# Fitting an antibody to a DUF721 domain-containing protein

This site on a DUF721 domain-containing protein from Flavobacteriia poses a mixed chemical problem. Its helices set greasy side chains among charged ones, beside a strand bearing aromatic rings. A binder must cover the nonpolar surface while supplying partners for the polar groups it takes out of water.

Target sequence: MSEWDERKRSGNAQPMKELVDKLMSAYQLQGKMTEMEVLSKWEEMMGKAVATRTTHLQIRMGVLILRLNSSVMRDELAHGKQIIIERVNQTAGKQIIHDVWFE

Starting antibody Fv: VH: EVQLVQSGAEVKKPGASVKVSCKASGYRITSGPVHWVRQAPGQGLEWIGGILALLDEIKYRQKFQGRVTMTADTSTSTVYMELSSLRSEDTAVYYCARPLIRRGSNSASQAFAVWGQGTLVTVSS VL: DVQVTQSPSSLSASVGDRVTITCRSSQSLLDSNGKNKLSWYLHKPGKAPQLLIYEASNRESGVPDRFSGSGSGTDFTLTISSLQPEDFATYYCMQSLQSPYTFGQGTKVEIK

Folding the sequences together gives this model.
């Protein structure tokens, strides 16, 4: 067995595992960047009235976490959850949330 | 306490349009969901559509497609429903209604808890 | 579209009777939170409809406790335990799981 066989056998097995781990980490980071980019368009999606009253906005585990500084608006927006989900996912070009949670 | 006050009865000829207003009285804002329901003589209740003004979202029952327009004026807490190309079968009492609003809940009921007094629209030749 | 069908279309009853009205949906009305999106209304001529029951079994504020709702999924029941003179009216169920919202055809409760 030559130098070529040792490099192939040893190097391929260990670098392959490290490459898979790096790719999985990159997919997770890419997902967070996509979420951040989509949420940067919040005013475009929801309009100025909702955007100016939004105090916290985050995606976690496929759920949009939304805090508003108006309790009246929060209670009325509960009737618009499906609309919010559709707009966020449409802006993302794929399904990134399946629910909205009002803090 | 929220009350919904509608515009008065109207008599129209076939082919005309009618615009019914629905205003929230008191201090509450009606930028949230408002629905319209009608009842023709001898018939049951029929949902026409709804508007969520906060998100500028409107849904219509397909049978009213192209004839109904719902708008909101949030500065006056008033929602409008306009029905065009009127026919005799559009003779009905038209109601606006708001769903039950739950404080602090993460879920919504679309059960119509608050109703306007109704507006009779009569379409006759 | 989701269809809801009431039974019976009309009934005659006396004051003090127990009255049962059924509503059947063409598909389950349970939402993703386990809530049945069905409501019951009372309607008298010349008056606006009045909400009685929401989410199948919850009595609206100010509604007498002789009114109760039951059922889940596709089969729902409104019960009036002891009919009163003011209860002679037409009753409607409505599904609000998805647009377009749809009412049953109504059940007229008349004096026997």
């Amino acid at each position: 067995m030559s130098e070529w066989d040792e490099r192939k056998r040893s190097g391929n097995a260990q670098p392959m595992k490290e490459l898979v781990d790096k790719l999985m980490s990159a997919y997770q980071l890419q997902g967070k960047m996509t979420e951040m980019e989509v949420l940067s368009k919040w005013e475009e999606m929801m309009g100025k009235a909702v955007a100016t009253r939004t105090t916290h906005l985050q995606i976690r585990m496929g759920v949009l976490i939304l805090r508003l500084n108006s309790s009246v608006m929060r209670d009325e927006l509960a009737h618009g959850k499906q609309i919010i989900i559709e707009r966020v996912n449409q802006t993302a070009g794929k399904q990134i949330i399946h629910d909205v949670w009002f803090e | 306490e929220v009350q919904l006050v509608q515009s008065g009865a109207e008599v129209k000829k076939p082919g005309a349009s009618v615009k019914v207003s629905c205003k929230a009285s008191g201090y509450r804002i009606t930028s949230g969901p408002v629905h319209w329901v009608r009842q023709a003589p001898g018939q049951g209740l029929e949902w026409i559509g709804g508007i969520l003004a906060l998100l500028d979202e409107i849904k219509y029952r397909q049978k009213f497609q192209g004839r109904v327009t719902m708008t909101a004026d949030t500065s006056t807490s008033t929602v409008y429903m306009e029905l065009s190309s009127l026919r005799s079968e559009d003779t009905a009492v038209y109601y606006c209604a708001r769903p039950l609003i739950r404080r602090g809940s993460n879920s919504a009921s679309q059960a119509f808890a608050v109703w306007g007094q109704g507006t009779l629209v009569t379409v006759s030749s | 579209d989701v269809q809801v069908t009431q039974s019976p279309s009309s009934l005659s009853a006396s004051v003090g009777d127990r009255v049962t009205i059924t509503c059947r949906s063409s598909q389950s009305l349970l939402d993703s939170n386990g809530k049945n999106k069905l409501s019951w209304y009372l309607h008298k001529p010349g008056k606006a409809p009045q909400l009685l029951i929401y989410e199948a079994s919850n009595r609206e504020s100010g509604v007498p406790d002789r009114f109760s709702g039951s059922g889940s999924g596709t089969d729902f029941t409104l019960t009036i335990s002891s009919l009163q003179p003011e209860d002679f009216a037409t009753y409607y169920c409505m599904q609000s799981l998805q647009s377009p919202y749809t009412f049953g055809q109504g059940t007229k409760v008349e004096i026997k």

Numbering is sequential along each chain, rather than by an antibody scheme. All structures and binding effects here are computed, and would need experiments to confirm them. Each candidate is built on the template, meaning the best design so far, and its replacements carry forward only if it becomes the new template.

## Heavy-chain Ser105→His/Asn106→Met

Ser105 makes a backbone hydrogen bond to target Arg74. Asn106 hydrogen-bonds to target Lys81 and Phe102 and rests against target Trp101 and Phe102. Does replacing both make the binder stick better?

No, predicted binding is far worse, and no reliable bound arrangement emerges. Losing the asparagine amide may matter, but the two effects cannot be separated.

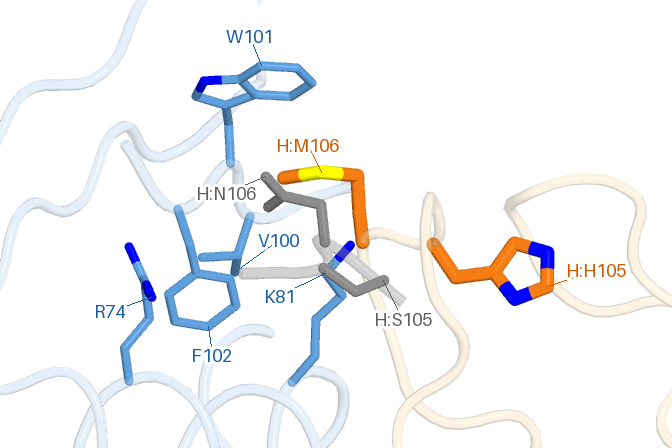
Heavy-chain Ser105→His/Asn106→Met near target Arg74, Lys81, Trp101 and Phe102, with old side chains gray, new ones orange and target residues blue. The close-ups each come from a single predicted structure, whose polar contacts are dashed; the text counts only contacts that most of the models share.

## Heavy-chain Ala108→Lys

Ala108 nestles against target Ala78 and His79. Is lysine here beneficial, detrimental or neutral?

Severely detrimental, by prediction. The candidate cannot be placed on the target with confidence, perhaps because a long, charged side chain fits poorly where a methyl group sat.

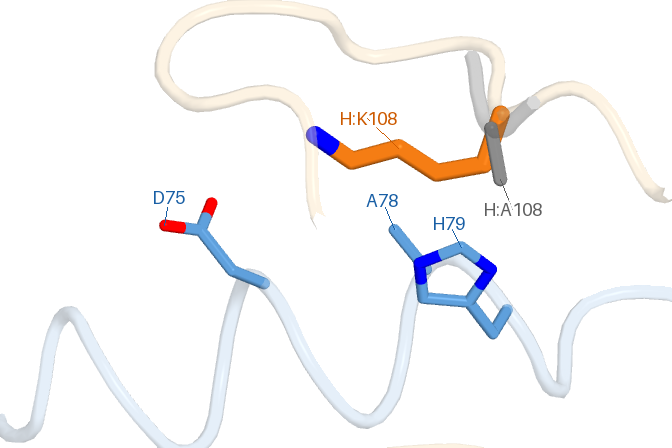
Heavy-chain Ala108→Lys near target Asp75, Ala78 and His79.

## Heavy-chain Arg102→Lys/Gln110→Tyr

Arg102 grazes target Asp75, while Gln110 hydrogen-bonds to target His79. Is this candidate predicted to strengthen or weaken binding?

Neither; predicted binding stays about the same. Lys102 remains peripheral, Tyr110 lies against target His79, and heavy-chain Leu55 reaches target Met46. Ring packing may compensate for the lost hydrogen bond.

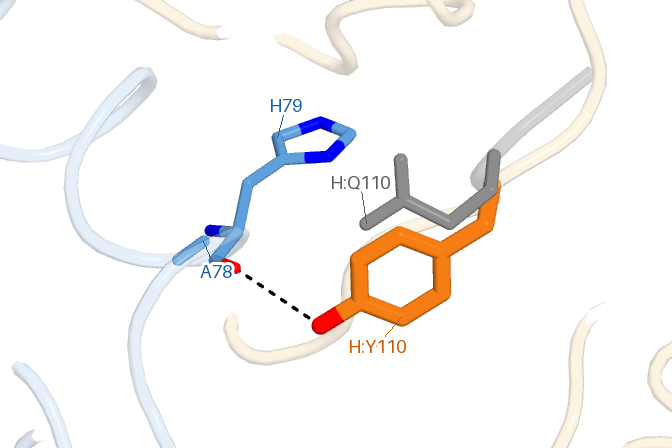
Heavy-chain Gln110→Tyr beside target Ala78 and His79.

## Heavy-chain Leu100→His/Asn106→Glu

Leu100 makes a backbone hydrogen bond to target His79, and Asn106 engages target Lys81, Trp101 and Phe102. Were the binder to carry both replacements, how would it fare?

Far worse than the template, the prediction suggests, with no dependable binding geometry. A carboxylate cannot donate hydrogen bonds as the asparagine amide can, though His100 may share responsibility.

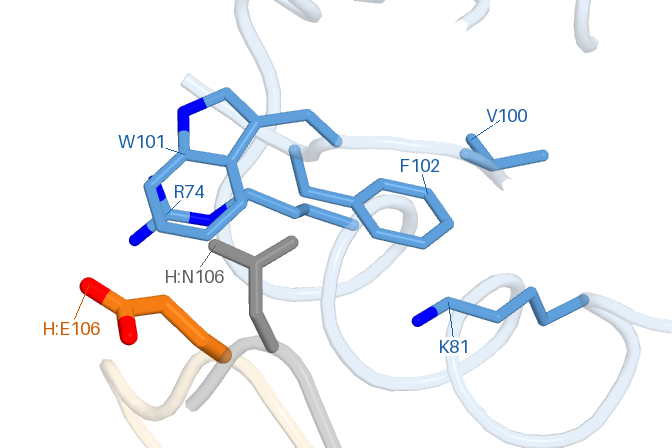
Heavy-chain Asn106→Glu near target Lys81, Trp101 and Phe102.

## Heavy-chain Pro33→Gln/Leu55→Glu

Pro33 touches target His79. Leu55 covers target Leu77 and Ile83 and makes a backbone hydrogen bond to target Arg87. Does this pair help or hurt?

It is predicted to hurt badly, leaving the binder's placement uncertain. Burying a charge against nonpolar side chains is a plausible cost, although Gln33 could also contribute.

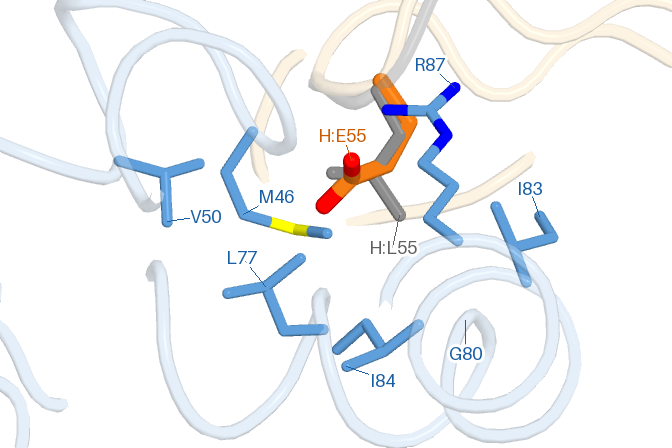
Heavy-chain Leu55→Glu, overlaid on the template's pose, near target Leu77, Ile83 and Arg87.

## Heavy-chain Arg98→Lys

Arg98 forms a salt bridge with target Glu76. Does lysine give the binder a better grip?

No, predicted binding stays roughly where it was. Lys98 has no lasting target contact, while heavy-chain Leu55 meets target Met46 and heavy-chain Gln110 hydrogen-bonds to the backbone of target His79. Either the bridge contributes little or these gains offset its loss.

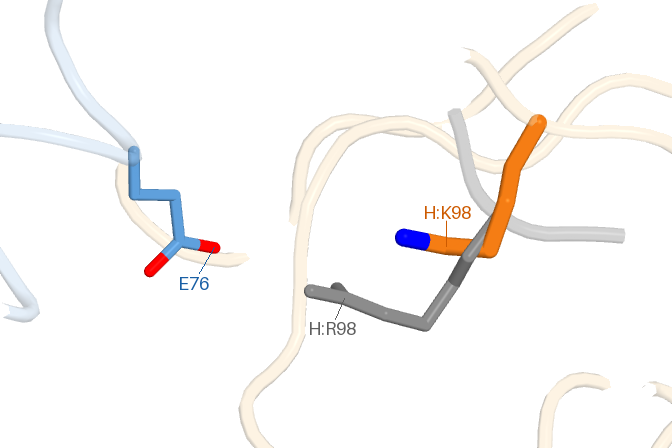
Heavy-chain Arg98→Lys beside target Glu76.

## Heavy-chain Gly32→Ala/Leu55→Ile

Gly32 skims target Glu76, and Leu55 lies over target Leu77 and Ile83. Would you call these replacements beneficial, detrimental or neutral?

Detrimental, as modelled. Ala32 meets target His79, while Ile55 trades target Leu77 for Met46. Polar contacts appear elsewhere, including a salt bridge from heavy-chain Lys59 to target Glu86, but heavy-chain Arg98 loses its bridge and heavy-chain Ile101 its packing. Small shape changes may be shifting the wider fit.

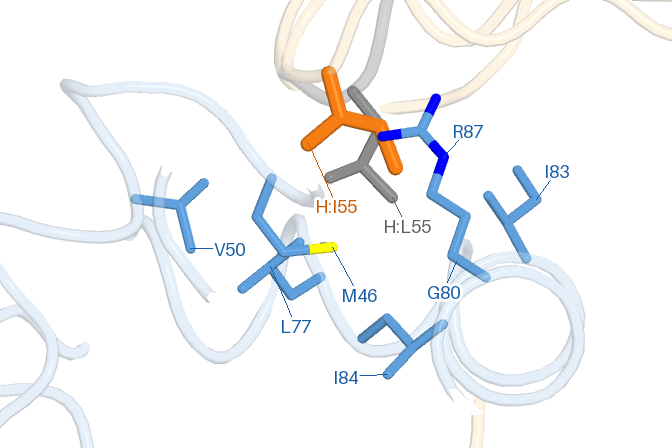
Heavy-chain Leu55→Ile near target Met46, Leu77, Ile83 and Arg87.

## Heavy-chain Leu55→Asp/Leu100→Phe

Leu55 contacts target Leu77, Ile83 and Arg87, while Leu100 has a backbone hydrogen bond to target His79. Should this pair strengthen or weaken binding?

It is predicted to weaken it greatly, and no trustworthy complex results. An acid at position 55 again looks ill suited to a greasy patch, though the bulk of Phe100 may also interfere.

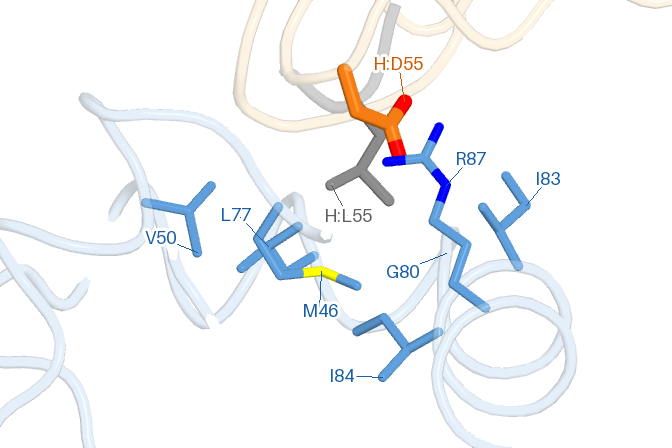
Heavy-chain Leu55→Asp, overlaid on the template's pose, near target Leu77, Ile83 and Arg87.

## Heavy-chain Arg103→Gly

Arg103 only brushes target Asp75. With glycine here, how would the binder compare with the template?

It is expected to fare worse. Gly103 makes no persistent contact, and backbone hydrogen bonds vanish from heavy-chain Leu100 to target His79 and from heavy-chain Gly104 to target Asp75. Heavy-chain Leu55 gains target Met46, but glycine's flexibility probably loosens the CDR-H3 loop.

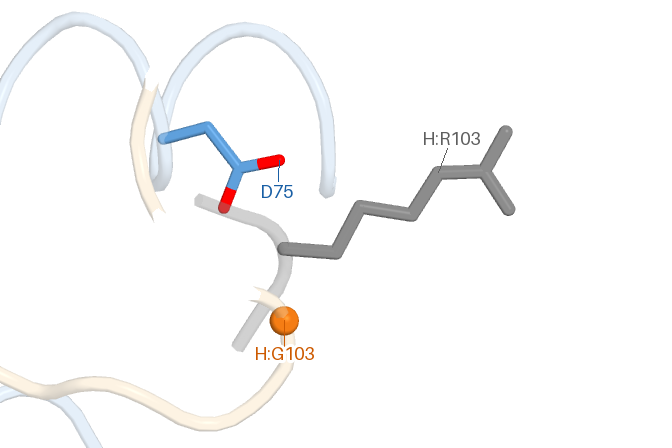
Heavy-chain Arg103→Gly beside target Asp75.

## Heavy-chain Pro33→Val/Arg98→Gly

Pro33 sits against target His79, and Arg98 pairs with target Glu76. Does replacing them help or hurt?

It hurts predicted binding. Val33 scarcely reaches target His79, and Gly98 loses the salt bridge. Heavy-chain Arg28 and Thr30 pick up target Glu76, but heavy-chain Leu54, Leu100 and Ile101 lose contacts, suggesting that the loops settle less favorably.

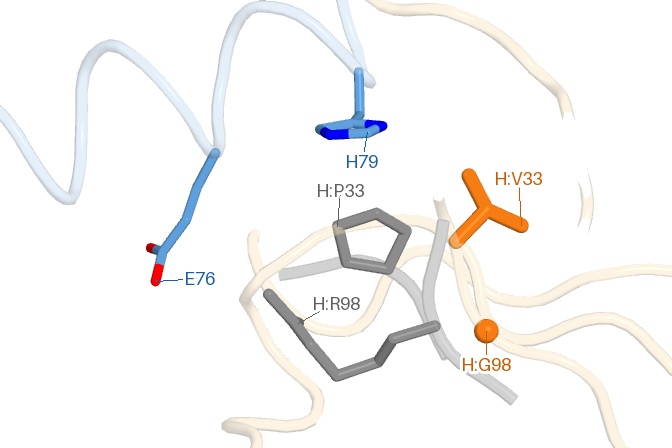
Heavy-chain Pro33→Val/Arg98→Gly near target Glu76 and His79.

## Heavy-chain Gly104→Asp/Ala108→Met

Gly104 makes backbone hydrogen bonds to target Arg74 and Asp75, while Ala108 touches target Ala78 and His79. Does this candidate hold on better?

No, computed binding is much worse, with no convincing placement. Asp104 may repel target Asp75, Met108 may crowd the helix, or both.

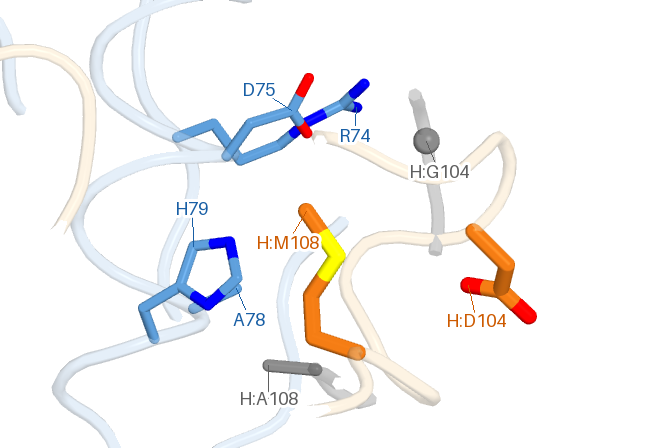
Heavy-chain Gly104→Asp/Ala108→Met near target Arg74, Asp75, Ala78 and His79.

## Light-chain Asn33→Tyr

Asn33, in CDR-L1, has no consistent contact with the target. Is tyrosine beneficial, detrimental or neutral?

Beneficial in the prediction, so this candidate becomes the template. Tyr33 hydrogen-bonds to target Lys81 and Asp99, and heavy-chain Asn106 adds a hydrogen bond to that lysine. The longer side chain apparently spans a gap that asparagine cannot.

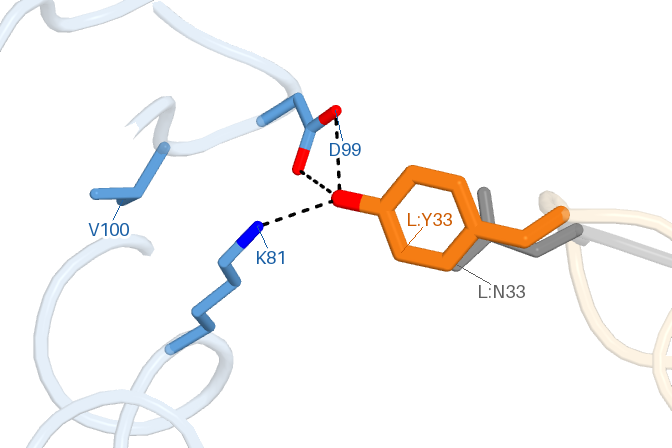
Light-chain Asn33→Tyr near target Lys81, Asp99 and Val100.

## Heavy-chain Ala108→Glu

Ala108 still abuts target Ala78 and His79. Is glutamate predicted to strengthen or weaken binding?

It is predicted to weaken it. Glu108 keeps both neighbors, but heavy-chain Ile101 slips off target Asp75. The larger, charged side chain seems to fit only at a cost.

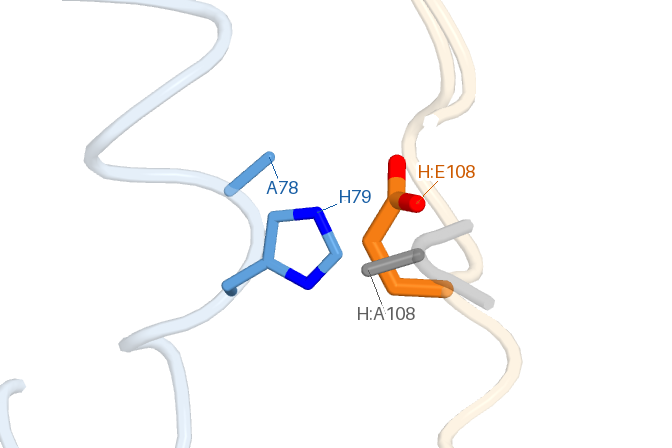
Heavy-chain Ala108→Glu beside target Ala78 and His79.

## Heavy-chain Asn106→Tyr

Asn106 hydrogen-bonds to target Lys81 and the backbone of target Phe102, lying against the strand's aromatic rings. Were it tyrosine, how would the binder fare?

Far worse than the template, by prediction, and the bound geometry becomes uncertain. This single replacement implicates position 106 directly: a bulky ring probably cannot reproduce the compact amide's hydrogen bonding.

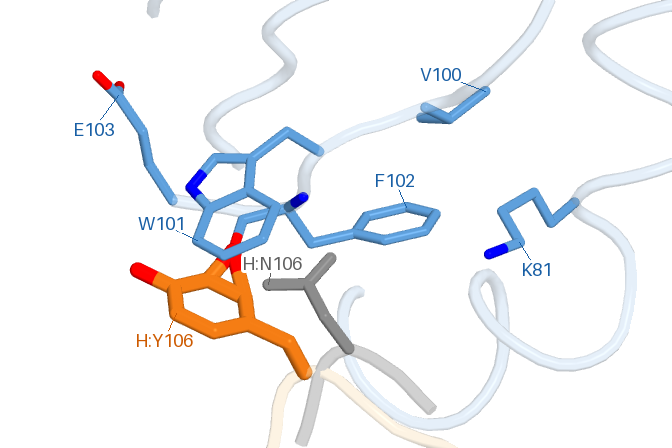
Heavy-chain Asn106→Tyr near target Lys81, Trp101 and Phe102.

## Heavy-chain Glu57→Tyr/Gly104→Gln

Glu57 touches target Ile83 and forms a salt bridge with target Arg87. In this template, Gly104 makes a backbone hydrogen bond to target Asp75. Do the replacements help or hurt?

They help predicted binding, and both enter the template. Tyr57 stays against target Ile83 without the salt bridge, and Gln104 keeps the backbone bond. A ring may cover isoleucine better, but the contacts alone do not explain the gain or assign the credit.

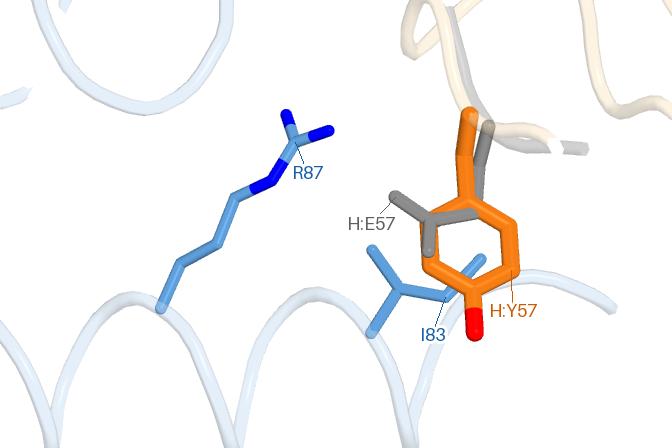
Heavy-chain Glu57→Tyr beside target Ile83 and Arg87.

## Heavy-chain Pro33→Phe/Leu100→Ile

Both residues meet target His79, Pro33 by packing and Leu100 through a backbone hydrogen bond. Does this pair make the binder stick better?

Yes, predicted binding improves, and the template takes on both. Those interactions persist, and heavy-chain Ser109 gains a backbone hydrogen bond to target His79 as heavy-chain Ile101 leaves it. The pair may enclose the histidine more snugly, though neither replacement is tested alone.

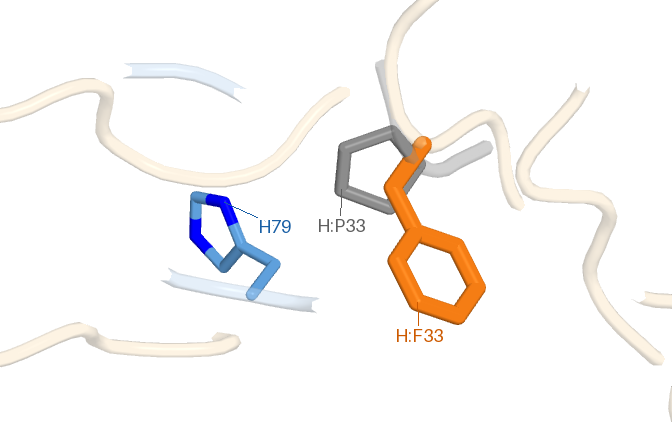
Heavy-chain Pro33→Phe beside target His79.

## Heavy-chain Gln104→Gly/Ala108→Glu

Gln104 has a backbone hydrogen bond to target Asp75, and Ala108 contacts target Ala78 and His79. Is this combination beneficial, detrimental or neutral?

Detrimental to computed binding. Gly104 adds a backbone bond to target Arg74 and some packing appears elsewhere, but Glu108 loses target Ala78 and heavy-chain Asn106 loses a hydrogen bond to target Lys81. Glutamate is the likelier cause, given its earlier effect alone.

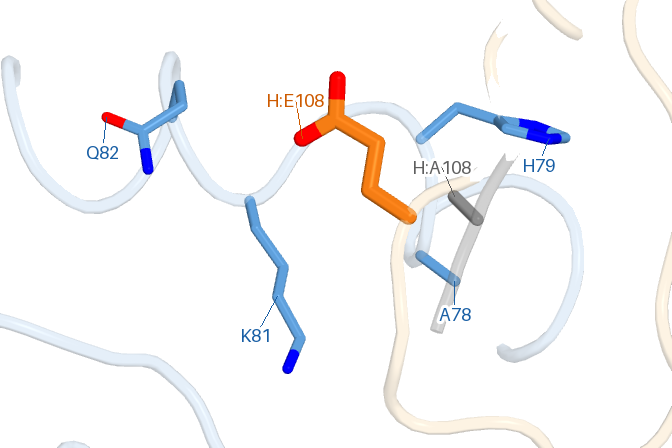
Heavy-chain Ala108→Glu near target Ala78, His79, Lys81 and Gln82.

## What this target wants

The best design combines light-chain Asn33→Tyr with heavy-chain Pro33→Phe/Glu57→Tyr/Leu100→Ile/Gly104→Gln. It is predicted to bind far better than the starting antibody, with a confidently modelled interface.

Final sequence: VH: EVQLVQSGAEVKKPGASVKVSCKASGYRITSGFVHWVRQAPGQGLEWIGGILALLDYIKYRQKFQGRVTMTADTSTSTVYMELSSLRSEDTAVYYCARPIIRRQSNSASQAFAVWGQGTLVTVSS VL: DVQVTQSPSSLSASVGDRVTITCRSSQSLLDSYGKNKLSWYLHKPGKAPQLLIYEASNRESGVPDRFSGSGSGTDFTLTISSLQPEDFATYYCMQSLQSPYTFGQGTKVEIK

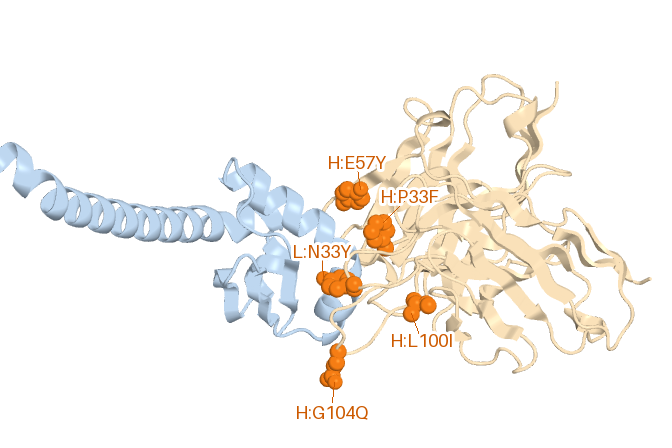
The whole final complex, with the target pale blue, the binder pale orange and side chains that differ from the start as orange spheres.

The predictions favor surrounding target His79. Heavy-chain Phe33, Pro99, Ala108 and Gln110 supply packing, while heavy-chain Ile100 and Ser109 supply backbone hydrogen bonds. Position 108 does best as a small alanine. Nearby, heavy-chain Gln104 and Ser105 make backbone bonds to target Asp75 and Arg74, respectively. Heavy-chain Arg98 pairs with target Glu76, although lysine serves about as well.

At the target's strand, they favor the compact amide of heavy-chain Asn106, since every candidate lacking it fares far worse. Light-chain Tyr33 adds a hydrogen-bonding side chain long enough to reach target Asp99.

Over the nonpolar patch of target Val50, Met73, Leu77 and Ile83, they favor hydrophobic cover from heavy-chain Leu54, Leu55 and Tyr57. The support for heavy-chain Tyr57 with Gln104, and Phe33 with Ile100, applies to each as a pair.

On the heavy chain, the predictions argue against replacing Asn106, putting long or charged side chains at 108, or introducing glycine at 103. Acids at 55 and 104 also look unfavorable, though they appear only alongside other replacements.